# Fitting a minibinder to an exposed strand of phosphopantetheine adenylyltransferase

An exposed β-strand poses two chemical problems at once. Its backbone needs hydrogen-bond partners in the correct geometry, while the greasy and charged side chains around it need neighbours that make up for the water they lose. Here the strand, flanked by helices and loops, belonged to phosphopantetheine adenylyltransferase from Bdellovibrionales.

Target sequence: MKAAVYSGSFDPITLGHVDIIRRVQPFFQPLTVLVASAEGKQYFFSLEERVNLVKKSLDGLNVEVQACPGLVVDKARELGAQVLIRGLRGVSDFENERAMAQLNKKLAPEIETFFVFSSPEQAATSSRLVKEIARGGGALEGLLPQPVIEALKKRRVL

Starting minibinder, 85 residues: MSSRRERIRERAIRALEEIIERIERGEEELKMAGYSPDRNILYVFTSRGMYSIEVPDDDEIYPEAPEESKNILEVLEFILERLRE

Here is the predicted structure of the unmutated complex.
């Protein structure tokens, strides 16, 4: 089986992310989840916090989790990955994801980008999360892993 | 002579039709699907394994908003319809 990385900011990790990871894991060995940070970008959770939340949310899955403060494609090459997995979301992100895949192909032509179609009922979007947090968080168990909900409570966001 | 693009399209249609038919009959369970834009390959993962289908270099075969589809099978059916156009 091919080695793969699945990258994202995971700020925070959602049940949509968990669903993608669970669906792809049987087809890739090893599968490494890379928690990315872009310079100059503000995050709700620190890189260390996001890595810890990802690890807790994926407990029991056969995956590895690593921080990736630099370029994802460089880390993927270091790990010997053959595939870089991305979730595909709405139209507004499509052109950006395609452009990034083209750049990554130039930087590391041995690594294939793979866009995964996600299940809509498992997907969480920024707007759904914002709306549910504003409503007091009563439906967050359908959107977020329990460790993330607990972290939000500790930050008094809920 | 059929162009290479036309042969790719025709083979993709046939392969996707066969996979969808087996899924609809319950002979295979659809687990996941996705695509590689830099290789122009549609990947379909089922209970039987992984299928790799070469497709034309044409972004219009994919739905613009995959999140609006009810399930992954509907996404595959959309792609098939677009390939037939």
């Amino acid at each position: 089986m091919k080695a793969a990385v699945y990258s994202g900011s995971f700020d925070p990790i959602t049940l949509g992310h968990v669903d993608i990871i669970r669906r792809v894991q049987p087809f890739f060995q090893p599968l490494t989840v890379l928690v990315a940070s872009a310079e100059g970008k503000q995050y709700f959770f620190s890189l260390e916090e996001r890595v810890n939340l990802v690890k807790k949310s994926l407990d029991g899955l056969n995956v590895e989790v690593q921080a990736c403060p630099g370029l994802v494609v460089d880390k993927a090459r270091e790990l010997g990955a053959q595939v870089l997995i991305r979730g595909l979301r709405g139209v507004s992100d499509f052109e950006n994801e395609r452009a990034m895949a083209q750049l990554n192909k130039k930087l590391a032509p041995e690594i294939e980008t793979f866009f995964v179609f996600s299940s809509p009922e498992q997907a969480a979007t920024s707007s759904r999360l914002v709306k549910e947090i504003a409503r007091g968080g009563g439906a967050l168990e359908g959107l977020l892993p329990q460790p993330v909900i607990e972290a939000l409570k500790k930050r008094r966001v809920l | 002579m059929s162009s290479r693009r036309e042969r790719i399209r025709e083979r993709a249609i046939r392969a996707l039709e066969e996979i969808i038919e087996r899924i609809e009959r319950g002979e295979e369970e659809l687990k996941m699907a996705g695509y590689s834009p830099d290789r122009n390959i549609l990947y379909v993962f089922t209970s039987r394994g992984m299928y790799s289908i070469e497709v034309p270099d044409d972004d219009e075969i994919y739905p613009e908003a995959p999140e609006e589809s009810k399930n992954i099978l509907e996404v595959l059916e959309f792609i098939l319809e677009r390939l037939r156009e």

All structures and changes in binding described here came from computer prediction, and none was measured experimentally.

In the starting model, the binder's first strand paired with the backbone of target F115 and F117. Each variant was made from the best design up to that point, called the baseline, and compared with it. Target residues are labelled as such, and all others belong to the binder.

## 1. Y35->V and F45->I

Y35, on the first strand, lay against target L88, F94, F115 and F117. F45, on the second strand, touched target F27 and F114.

The pair was predicted to impair binding and was dropped. I45 kept the same partners. V35 kept its backbone hydrogen bond to target F115 but packed only against target F117, suggesting that valine was too short to cover this hydrophobic patch.

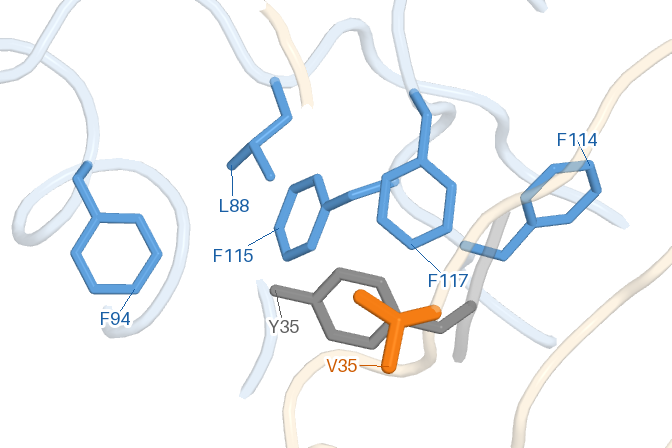
Y35->V beside target L88, F94, F115 and F117, with the old side chain gray, the new one orange and target residues blue. Throughout, dashed lines are the polar contacts of just the one model drawn; the discussion ignores those that don't recur across predictions.

## 2. A33->L and E67->D

A33, on the first strand, met target F117 through both backbone pairing and packing. E67, in the second helix, only grazed target G90 and P120.

Predicted binding was impaired, so the baseline stood. L33 found no new partner, while S36 lost its hydrogen bond to the backbone of target T113 and I79 left target F117. The bulkier leucine may have shifted the strand, although its effect was not isolated.

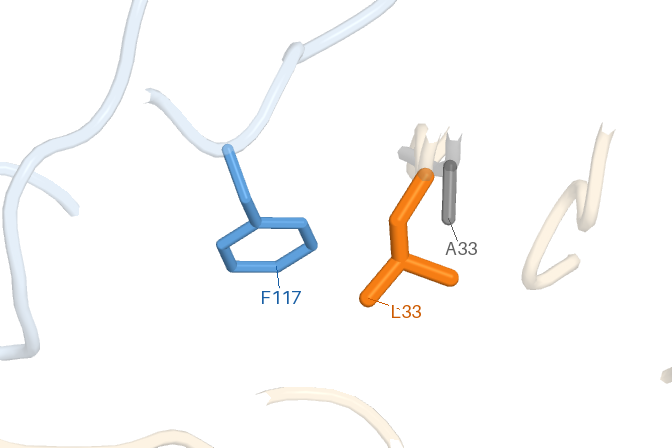
A33->L next to target F117.

## 3. D59->K and V75->T

In the second helix, D59 formed a salt bridge with target R98. In the third, V75 rested on target F117.

This variant was predicted to improve binding and became the baseline. K59 bridged to target E95 and lay against target F94, while T75 stayed on target F117, now joined by L42. Lysine can offer both a hydrocarbon stem to a ring and a charged tip to an acid, which may explain the gain, though T75 could also have contributed.

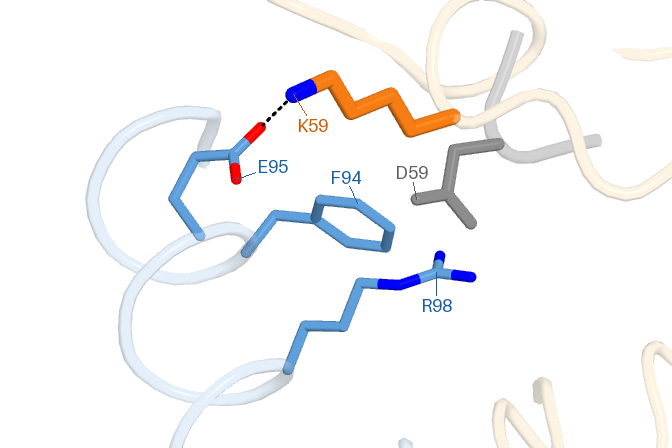
D59->K among target F94, E95 and R98.

## 4. M32->Y and Y43->K

M32, on the first strand, nestled among target V24, F27, F114 and V116. Y43, on the second, leaned on target F114.

Together the mutations were predicted to impair binding severely, and neither was kept. Y32 traded target F27 and F114 for target I20 and R23. K43 still touched target F114 and gained a salt bridge with target E112. A rigid ring probably fitted the hollow less well than flexible methionine, and the new charge pair apparently could not compensate.

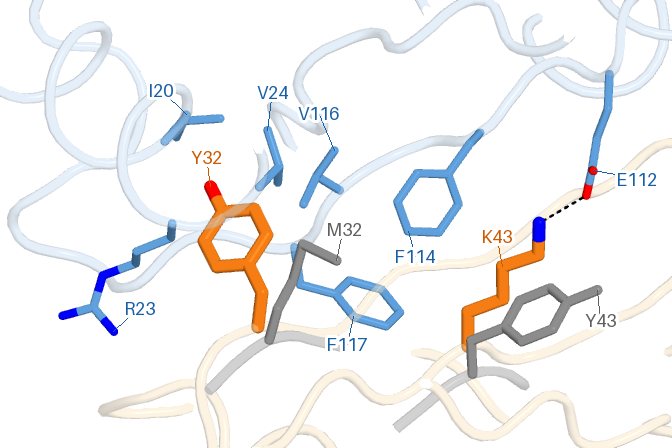
M32->Y and Y43->K with target I20, R23, V24, E112, F114 and V116.

## 5. G34->A and E64->D

G34, in the first strand, only skimmed the target stretch from F114 to F117. E64, in the second helix, lay on target V91.

The predicted effect was improved binding, and both mutations were carried forward. A34 packed against target F114 and V116, whereas D64 drew back from target V91. Elsewhere, D58 gained a salt bridge with target R98. The added methyl group plausibly filled a gap and steadied the strand, but the credit belongs to the pair.

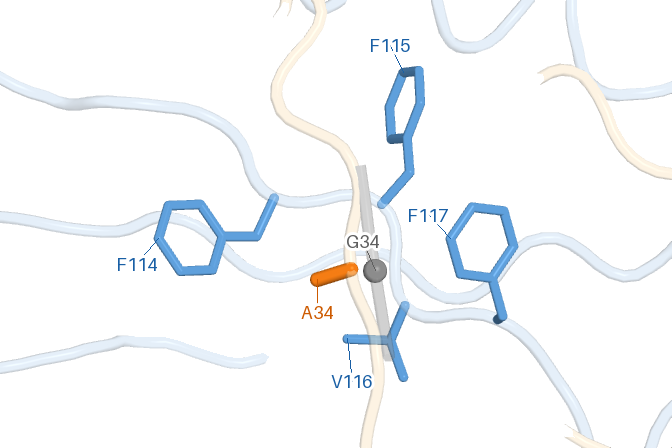
G34->A facing target F114, F115, V116 and F117.

## 6. S36->V and I79->M

S36, at the end of the first strand, hydrogen-bonded to target E112. I79, in the third helix, touched target F117.

These changes were predicted to impair binding and were discarded. M79 kept its partner. V36 packed against target E112 and F114 but had no hydroxyl to offer. The hydrogen bonds from Y43 to target E112 and from D38 to the backbone of target T113 also disappeared, so valine seems to have disturbed a polar network.

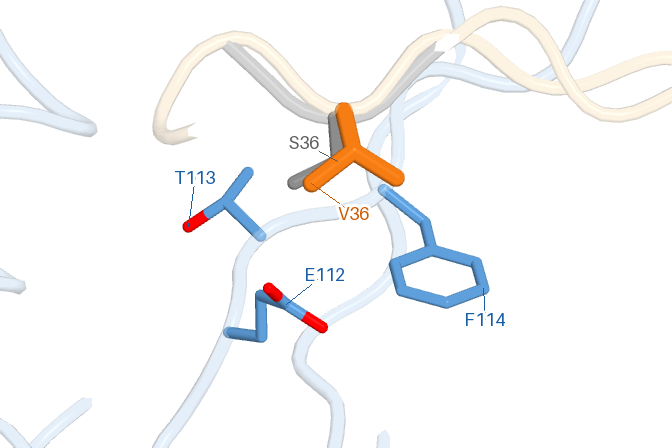
S36->V near target E112, T113 and F114.

## 7. K31->M and Y43->V

K31, on the first strand, touched target F27 and hydrogen-bonded through its backbone to target R23. Y43 packed against target E112 and F114, donating a hydrogen bond to the glutamate.

Predicted binding was essentially unchanged, and the baseline was retained. M31 reproduced the lysine's contacts, and V43 kept only target F114. Neither the charge at 31 nor the hydroxyl at 43 looked essential, unless opposing effects cancelled.

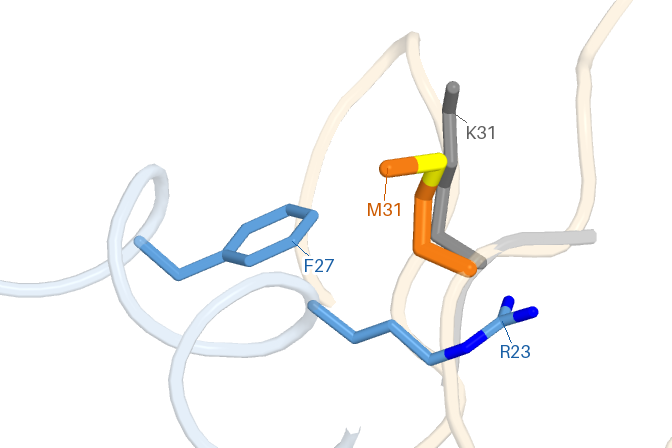
K31->M alongside target R23 and F27.

## 8. P63->A and P66->A

Both prolines sat in the second helix, where P63 brushed target V91 and P66 rested against target G90 and V91.

The double replacement was predicted to improve binding, giving a new baseline. A63 packed against target V91 and F94, and A66 against target L88 and F117. Proline lacks the amide hydrogen used in helical bonding, so alanine may have let the helix settle better onto the hydrophobic surface. The gain came even though D58 lost its salt bridge and K59 approached the like charge of target R98.

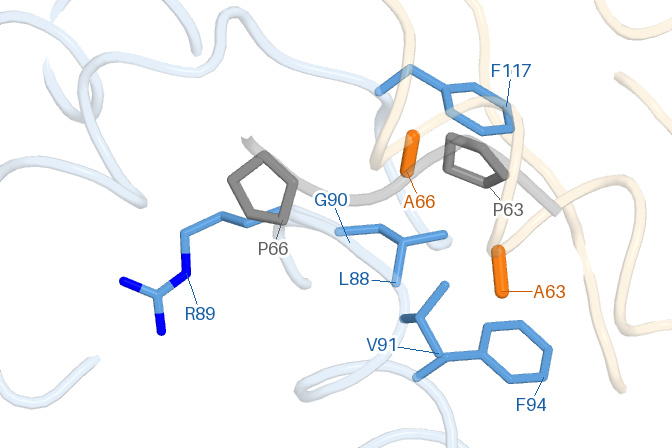
P63->A and P66->A near target L88, G90, V91, F94 and F117, with the old binder laid onto the new pose.

## 9. P37->H and D38->E

In the loop after the first strand, P37 touched target F115 and D38 hydrogen-bonded to the backbone of target T113.

Modelled binding was impaired, and the original loop stayed. H37 left target F115 for target F94 and R98. E38 kept the hydrogen bond and reached target K105, but also came close to target E112. Repulsion between the acids, loss of the proline's packing, or both could have been responsible.

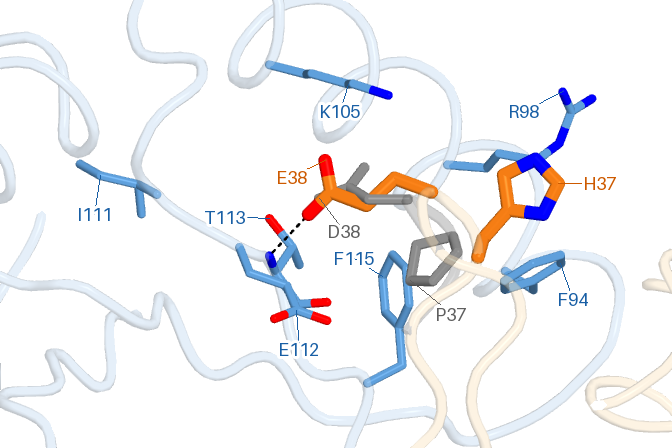
P37->H and D38->E with target F94, R98, K105, E112, T113 and F115.

## 10. Y35->V and E67->I

In this baseline, Y35 lay against target F94 and F117. E67 touched target V91 and hydrogen-bonded to its backbone.

The combination was predicted to impair binding and was set aside. V35 contacted target F115 and F117 but fell short of target F94, while I67 packed against target G90 and V91 without the hydrogen bond. Together with variant 1, this suggested a need for tyrosine's reach, although valine was never tested alone.

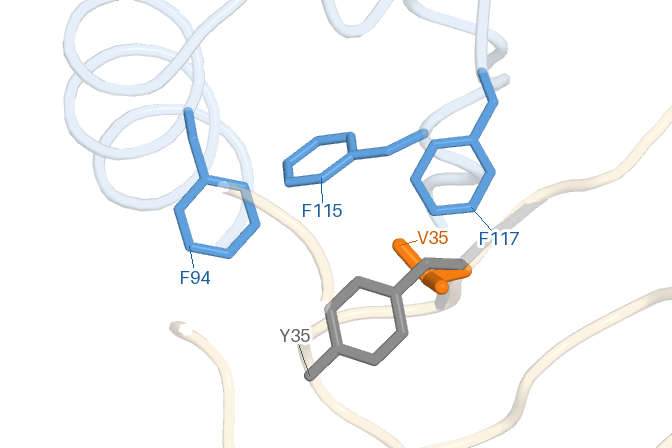
Y35->V against target F94, F115 and F117.

## 11. S36->D and A66->L

S36 was hydrogen-bonded to target E112, and A66 sat against target L88 and F117.

Predicted binding was sharply impaired, so neither mutation survived. D36 put a negative charge beside target E112, and the hydrogen bonds made by D38 and Y43 were lost along with serine's. L66 found no partners beyond those of alanine. Charge repulsion was the likeliest cause, possibly compounded by crowding at 66.

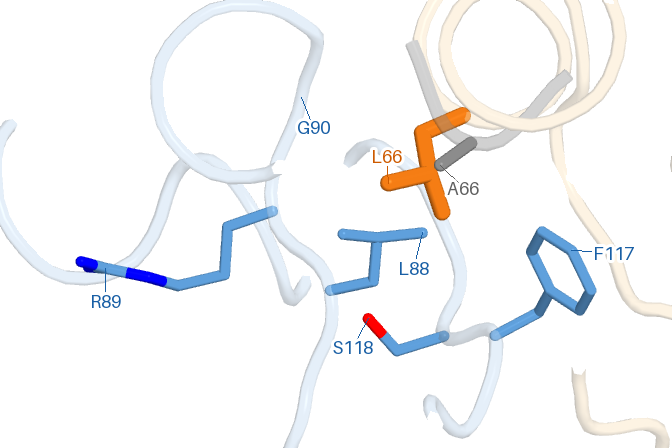
A66->L beside target L88, R89, G90, F117 and S118.

## 12. T46->W and D64->K

Both positions were peripheral. T46, on the second strand, scarcely reached target F27, and D64 made only glancing contact with target V91.

The mutations made little difference to predicted binding and were not adopted. W46 remained at the margin, while K64 packed against target V91. These positions probably had enough room and solvent around them to tolerate new bulk or charge.

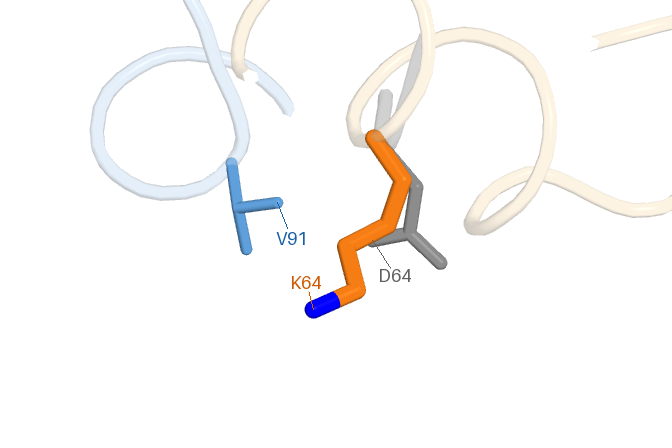
D64->K next to target V91.

## 13. R39->E and E67->Y

R39, in the loop between the strands, formed a salt bridge with target E112. E67 was bonded to the backbone of target V91.

This pair was predicted to impair binding, leaving the baseline in place. E39 bridged to target K105 but stayed against the acidic target E112. Y67 touched target G90 and V91 and, like isoleucine, made no hydrogen bond there. Giving up either original polar contact may have cost more than the replacements returned.

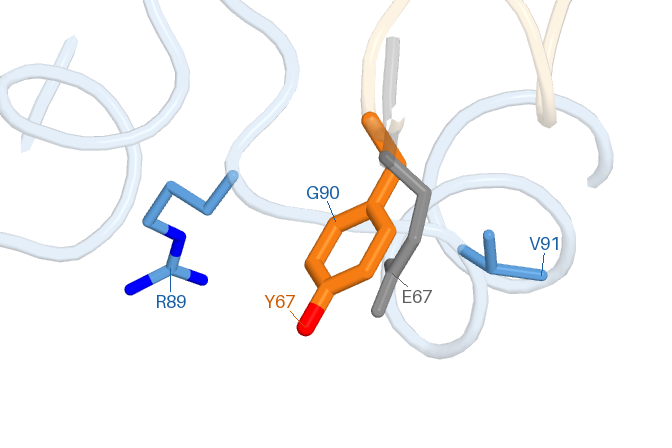
E67->Y by target R89, G90 and V91.

## 14. P37->S and A66->W

P37 rested on target F115, and A66 on target L88 and F117.

Impaired binding was predicted, and both mutations were dropped. S37 exchanged target F115 for target R98, much as histidine had. W66 spread across target L88, R89, G90, F117, S118 and A123. Touching more residues need not mean fitting better: the indole may have crowded the helix, or the loop may have suffered without its proline.

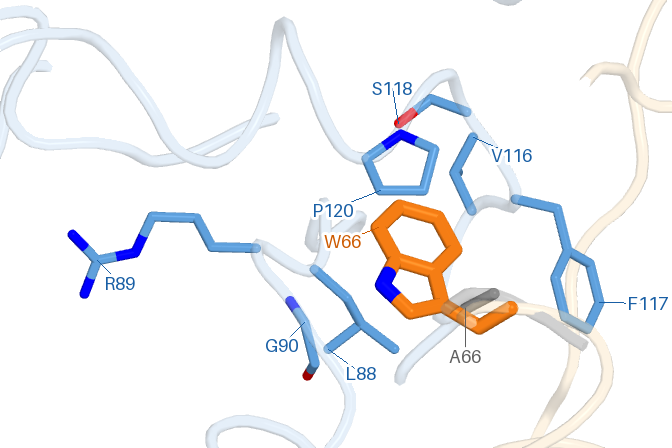
A66->W amid target L88, R89, G90, F117 and S118.

## 15. Y62->R and S69->A

Y62, in the second helix, lightly touched target L88 and F117. S69, in the following loop, just reached target P120.

The variant was predicted to impair binding and was not kept. R62 only grazed target V91, and A69 stayed marginal. Nearby, D58 replaced K59 against target F94 and R98, hinting at a shifted helix, but the contacts did not clearly explain the result.

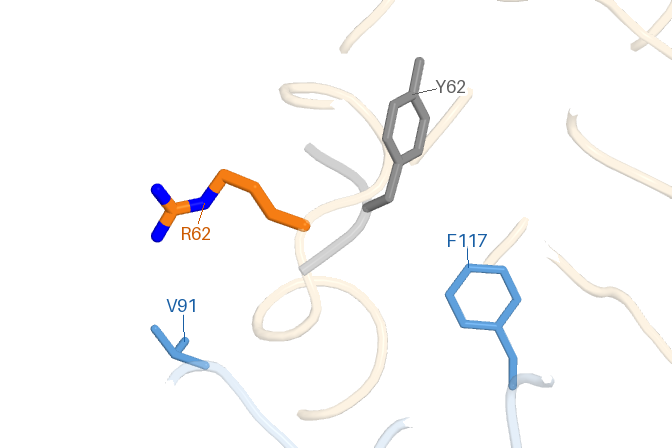
Y62->R with target V91 and F117.

## 16. S36->H and D64->Y

S36 donated its hydrogen bond to target E112, while D64 hovered at the edge of target V91.

These mutations were predicted to impair binding greatly and were rejected. Y64 packed against target V91. H36 still bonded to target E112, yet R39 lost its packing there and D38 and Y43 lost their hydrogen bonds. Since position 64 had tolerated lysine, suspicion fell mainly on histidine, which was probably too large for this cluster.

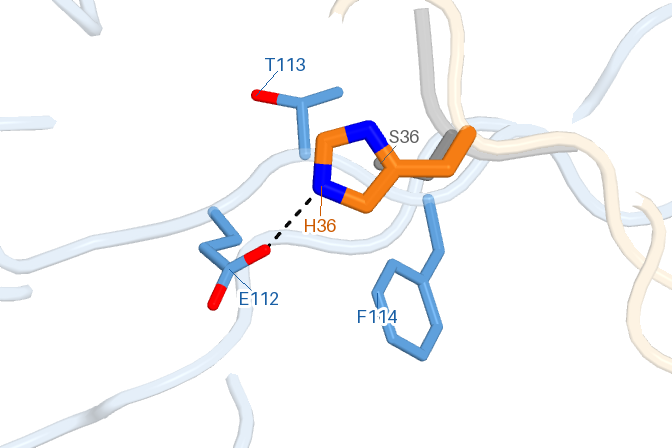
S36->H among target E112, T113 and F114.

## The best design and what this target wants

The best design was variant 8, carrying G34->A, D59->K, P63->A, E64->D, P66->A and V75->T. It was predicted to bind far better than the start, with a confidently modelled interface.

Final sequence: MSSRRERIRERAIRALEEIIERIERGEEELKMAAYSPDRNILYVFTSRGMYSIEVPDDKEIYADAAEESKNILETLEFILERLRE

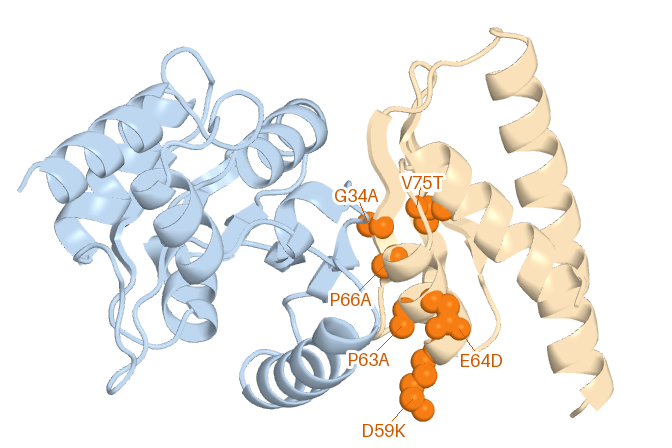
The final complex, with the target pale blue, the binder pale orange and side chains that differ from the start as orange spheres.

Because mutations came in pairs, preferences at single positions remain inferences. The predictions favored a strand pairing with target F115 and F117 through the backbone of binder positions 35 and 33. Along it, they favored flexible methionine at 32, alanines at 33 and 34, and an aromatic ring at 35 spanning target F94 and F117.

Around target E112, they favored a small, neutral hydrogen-bond donor at 36 and a positive charge at 39. Between these, proline at 37 covered target F115, and a short acid at 38 bonded to the backbone of target T113. In the second helix, they favored alanines at 63 and 66 against the hydrophobic patch, with glutamate at 67 reaching the backbone of target V91.

Positions 31, 46 and 64 appeared more forgiving. The predictions argued against bulk or negative charge at 36, a short side chain at 35, large ones at 33 or 66, and prolines where the helix meets the target.